Interviewer: The target is a DUF2325 domain-containing protein, or possibly one domain of it: MSVVIIGGNDRMISEYKQICKEYQCKAKVFTQMPGNLKGQIGNPDLLVLFTSTVSHKMINSALKEASKKNLSIARCHSASSTALKSILSDHFIVS

The starting binder is a nanobody: QVQLVESGGGLVQPRGSLRLSCAASGFTSGIIFISWYRQAPGKEREMVSTIILDVGITNYSDSVKGRFTISRDNAKNTVYLHMNSLKPEDTAVYYCNANWRGRRPWGQGTQVTVSS

How does it sit?

Designer: Every structure and outcome here comes from computation, not experiment. Numbering runs sequentially along each chain.

The binder's CDR2 lies along a target helix, with T50, I52, I57 and N59 covering target L63, K64, S67 and K68. Binder D54 forms a salt bridge with target R75. In CDR1, I32 rests on target I73 and R75, and F33 on A66 and S67. CDR3 residues N99, G102 and R104 hydrogen-bond along the target's loop and strand from N70 to I73, and framework Y37 bonds to N70.

Interviewer: The first step is N59F with G102Y. Does binding go down?

Designer: Yes, predicted binding falls sharply, and no reliable pose remains. Binder N59 loses its bond to target S67, and G102 its backbone pairing with target I73. A ring may not fit where glycine sat, but either mutation could be responsible.

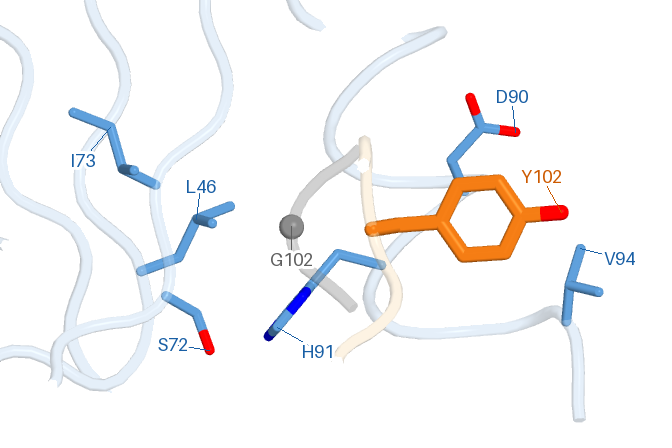
G102Y laid onto the earlier pose near target S72, I73 and H91, with the old side chain gray, the new one orange and target residues blue. In every panel, a dashed line is a polar contact in that particular model; the text goes by what most predictions agree on, which may be fewer bonds.

Interviewer: Would D54K with R101Y make a stronger or weaker candidate?

Designer: Far weaker, the model suggests, and its placement is uncertain. Binder R101 only grazes target I73, but lysine at 54 puts a positive charge where aspartate paired with target R75. Repulsion is plausible, though not isolated.

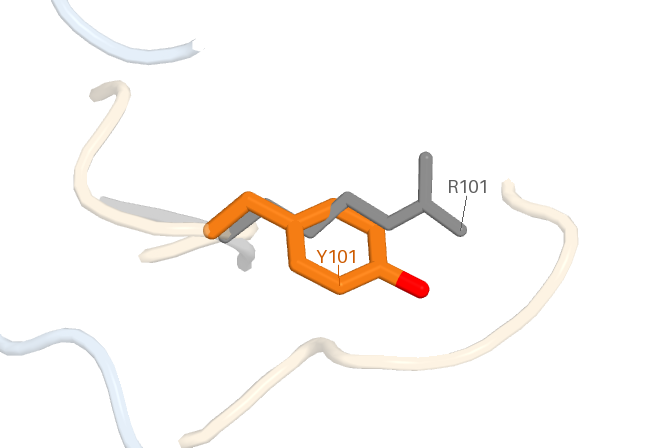
R101Y, with no target residue near enough to draw.

Interviewer: Is I57W with R103L worse than the incumbent?

Designer: No, it is predicted to bind better and becomes the incumbent. Tryptophan keeps the contact with target K64 and reaches N60. Leucine lies against target H91, where arginine only brushed D90. The added nonpolar contact may outweigh losses elsewhere, including binder N59's bond to S67.

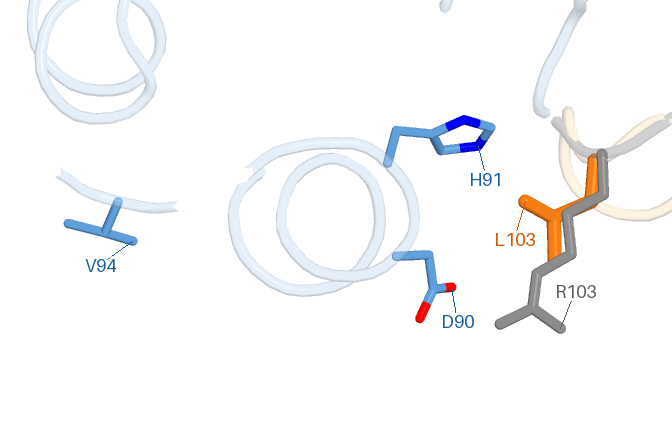
R103L near target D90, H91 and V94.

Interviewer: How would binding shift with W57N?

Designer: It would probably not shift, so the incumbent stays. Asparagine gives up target N60 but still touches K64. The big ring seems dispensable, which points tentatively to L103 for the previous gain.

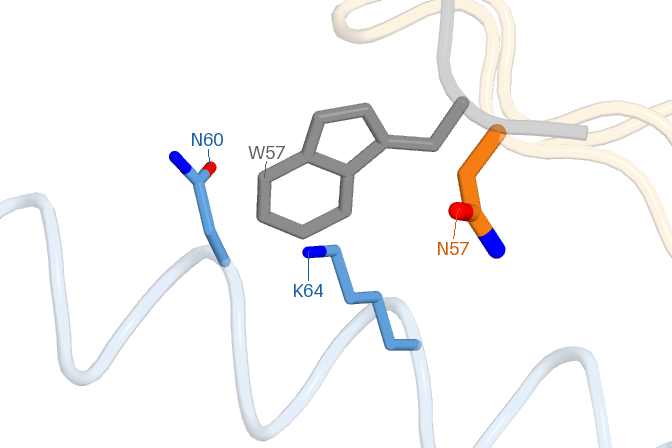
W57N near target N60 and K64.

Interviewer: How would F33M with G102I change engagement?

Designer: It weakens greatly in the prediction, leaving no dependable pose. Binder F33 covered target A66 and S67, while G102 bonded through its backbone to S72 and I73. A branched side chain could obstruct that close approach, though methionine may contribute.

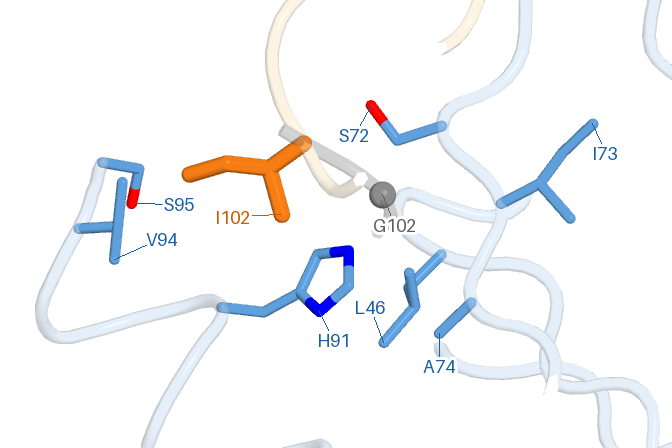
G102I near target L46, S72, I73 and H91.

Interviewer: Does binding drop with F33I alone?

Designer: Yes, predicted binding drops. Isoleucine keeps target S67 but trades A66 for I73. Contacts rearrange elsewhere, and binder G102 loses its bond to target S72. The flat ring probably seats the binder better against the helix.

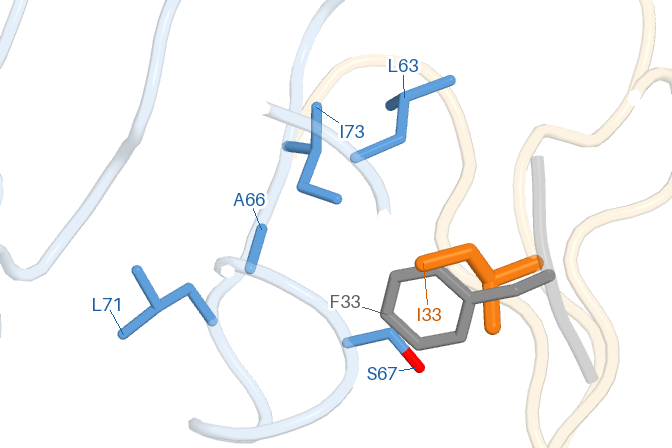
F33I near target A66, S67 and I73.

Interviewer: Is R101L with G102S a stronger or weaker candidate?

Designer: Much weaker by prediction, with no settled binding mode. In the incumbent, binder R101 has a salt bridge to target D90, which leucine cannot make. Even serine may be too much at 102, but the effects are entangled.

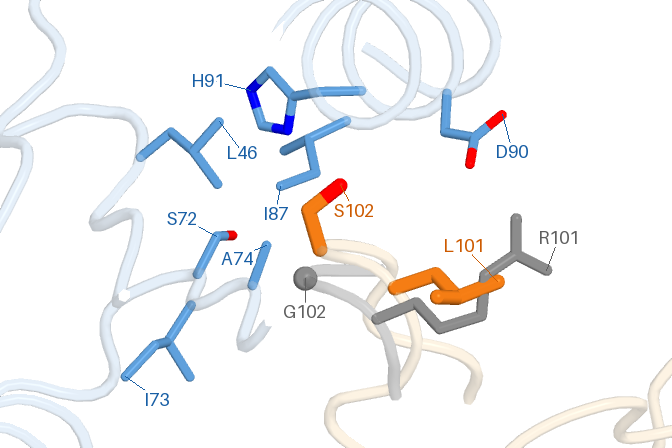
R101L and G102S near target S72, I73, D90 and H91.

Interviewer: Does I52Y with G102R bind worse than the incumbent?

Designer: Yes, far worse in the model, which cannot place it with confidence. Binder I52 fitted against target L63, K64 and S67, and G102 against the strand. Both replacements are bulkier, so crowding at either site is possible.

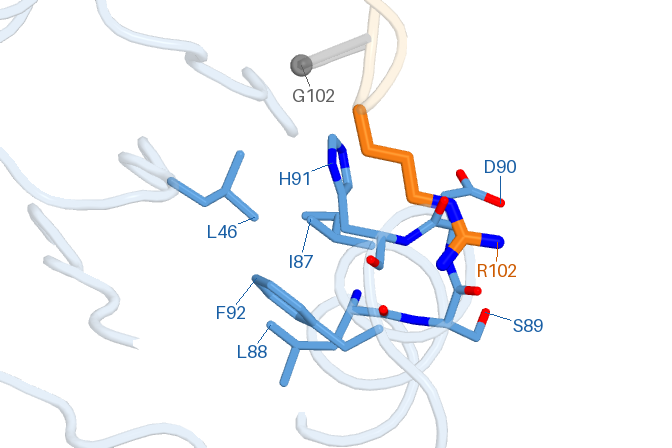
G102R laid onto the earlier pose near target L46, D90 and H91.

Interviewer: What would L103F do to binding?

Designer: It would probably strengthen it greatly, and this is the new incumbent. Phenylalanine keeps target H91 and adds D90, while binder R104 regains close contact with target N70. A broad aromatic face likely covers this helical patch better than leucine.

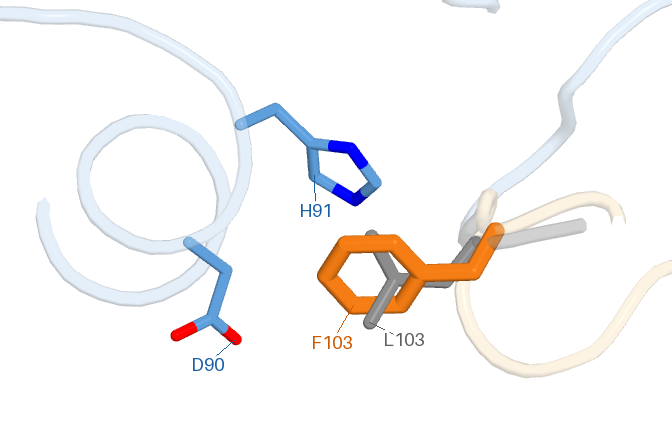
L103F near target D90 and H91.

Interviewer: How does F33M with G102V affect engagement?

Designer: Predicted engagement weakens drastically, and no trustworthy pose emerges. The ring over target A66 and S67 goes, along with the glycine beside I73. Crowding at 102 again fits, although glycine is never replaced alone.

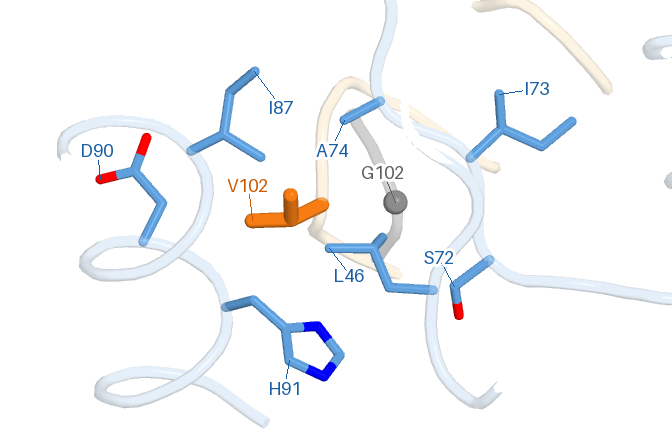
G102V near target L46, S72, I73 and H91.

Interviewer: Does binding go down after N97A?

Designer: Yes, the model has it going down. Binder N97 scarcely touches target N70, and alanine makes no lasting contact. Yet binder R104 loses its packing and a hydrogen bond at N70, and N99 its packing on target I73. N97 may hold these neighbours in position.

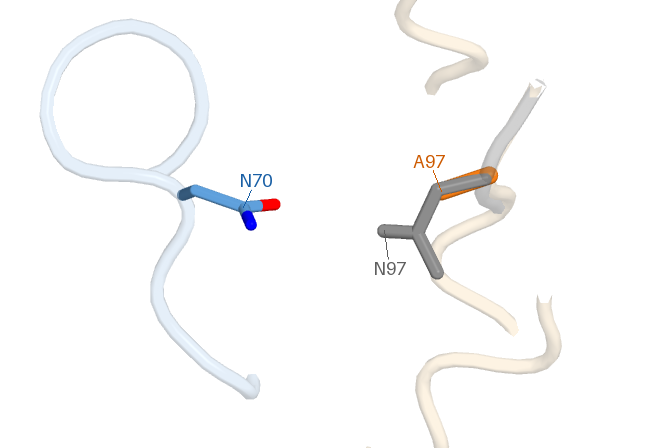
N97A near target N70.

Interviewer: Would N59H with N99D be stronger or weaker?

Designer: Far weaker, it seems, with no convincing pose. Binder N59 now only skims target K68, but N99 bonds to the backbone of target I73. Aspartate lacks the amide's hydrogen-bond donor and may bury a charge, making it the likelier cause.

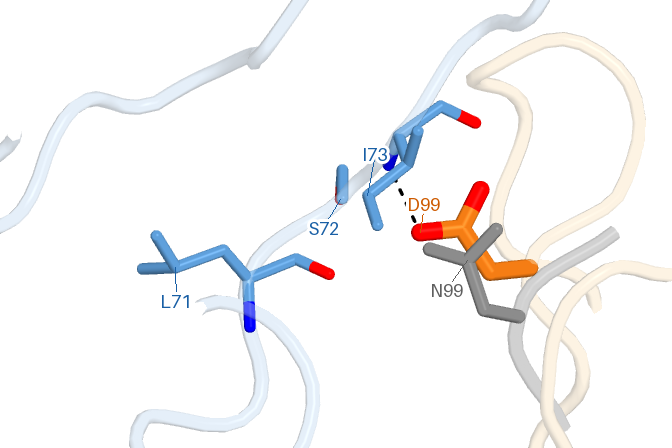
N99D near target L71, S72 and I73.

Interviewer: Is W57Y with F103Y worse than the incumbent?

Designer: Yes, it is predicted to be much worse. Tyrosine at 57 keeps target K64 but loses K68, which tryptophan touches in the incumbent. Tyrosine at 103 leaves target D90 and H91 for V94, and binder G102 replaces R101 in bonding to H91. Since 57 tolerated asparagine, I suspect the added hydroxyl at 103 displaces the ring.

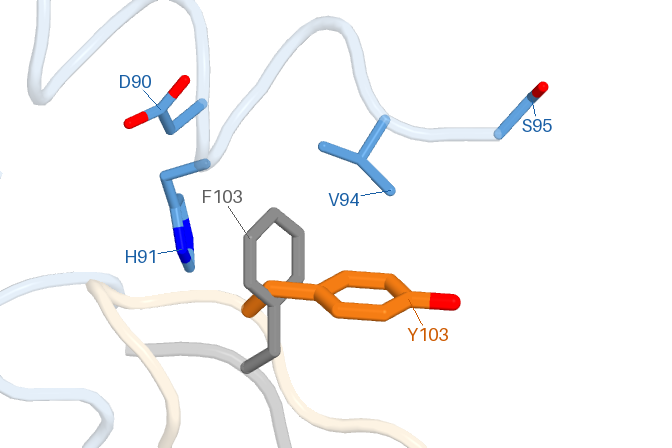
F103Y near target D90, H91 and V94.

Interviewer: How would binding shift with D54Y and R104Y?

Designer: It would likely weaken severely, and the pose becomes unreliable. The salt bridge to target R75 goes, as do binder R104's bonds to target N70. Rigid rings may suit these polar sites poorly, but neither is tried alone.

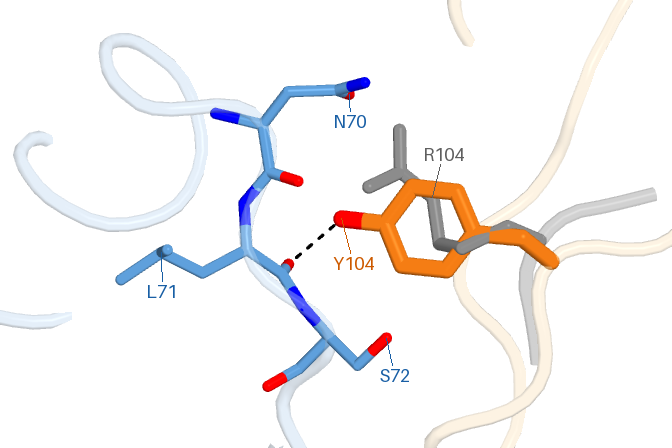
R104Y near target N70, L71 and S72.

Interviewer: How would R101K with R104Q change engagement?

Designer: It leaves predicted engagement about level, so the incumbent stays. Lysine loses the salt bridge to target D90 but keeps the backbone bond to H91. Glutamine preserves the bonds to target N70 and adds L71 and S72. Hydrogen bonding seems to matter more than charge at 104, though a gain could mask a loss.

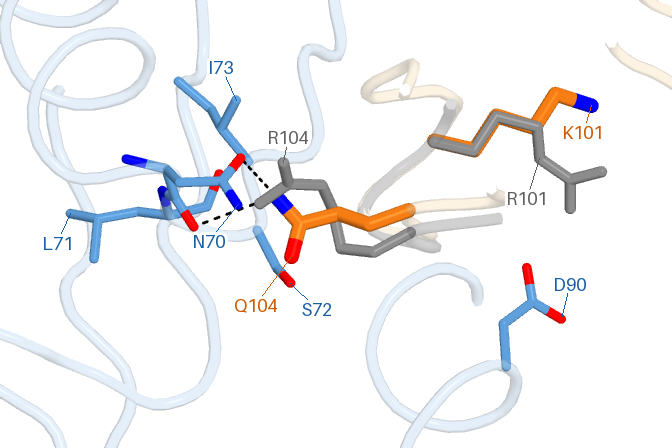
R101K and R104Q near target N70, L71, S72 and D90.

Interviewer: Does binding fall with I32L and F103G?

Designer: Yes, steeply in the prediction, with no credible pose. Glycine removes the ring covering target D90 and H91, probably the larger loss. Leucine also changes the shape presented to target I73 and R75.

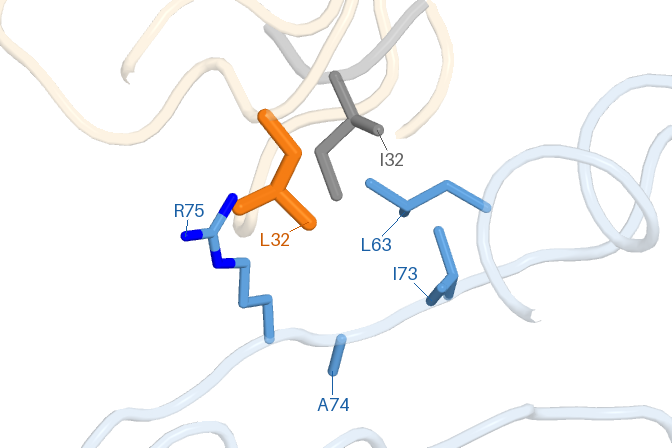
I32L near target L63, I73 and R75.

Interviewer: Is D54S with V55L a stronger or weaker candidate?

Designer: Stronger, by prediction, and it becomes the incumbent. Serine gives up the salt bridge and only grazes target L63 and R75, while binder T50 loses target S67. Leucine settles against target N60, which valine hardly reached. That packing may compensate, but neither mutation earns the credit alone.

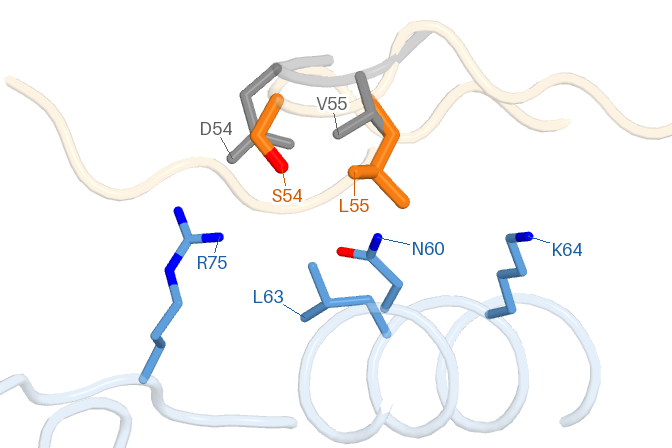
D54S and V55L near target N60, L63 and R75.

Interviewer: Which design is best overall?

Designer: The one carrying D54S, V55L, I57W and R103F, confidently placed and predicted to bind far better than the start: QVQLVESGGGLVQPRGSLRLSCAASGFTSGIIFISWYRQAPGKEREMVSTIILSLGWTNYSDSVKGRFTISRDNAKNTVYLHMNSLKPEDTAVYYCNANWRGFRPWGQGTQVTVSS

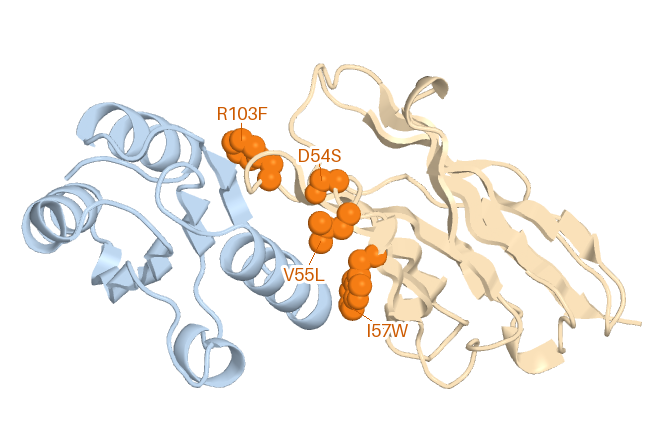
The final complex, target pale blue and binder pale orange, with side chains that differ from the start as orange spheres.

Interviewer: What does this target want from a binder?

Designer: The predictions favor a CDR3 held close along target N70 to I73, with glycine at binder 102, asparagine at 97 and 99, and a flexible hydrogen-bonding side chain, arginine or glutamine, at 104. The clearest gain is phenylalanine at 103, over target D90 and H91.

Along the other target helix, they favor F33 against A66 and S67, and the best design keeps I52 there and I32 on target I73 and R75. Position 57 is more forgiving, and serine at 54 with leucine at 55 does well without the R75 salt bridge.

They disfavor isoleucine at 33 and alanine at 97. On evidence from paired mutations only, they also argue against any side chain at 102, tyrosine or glycine at 103, aspartate at 99, lysine or tyrosine at 54, and tyrosine at 104.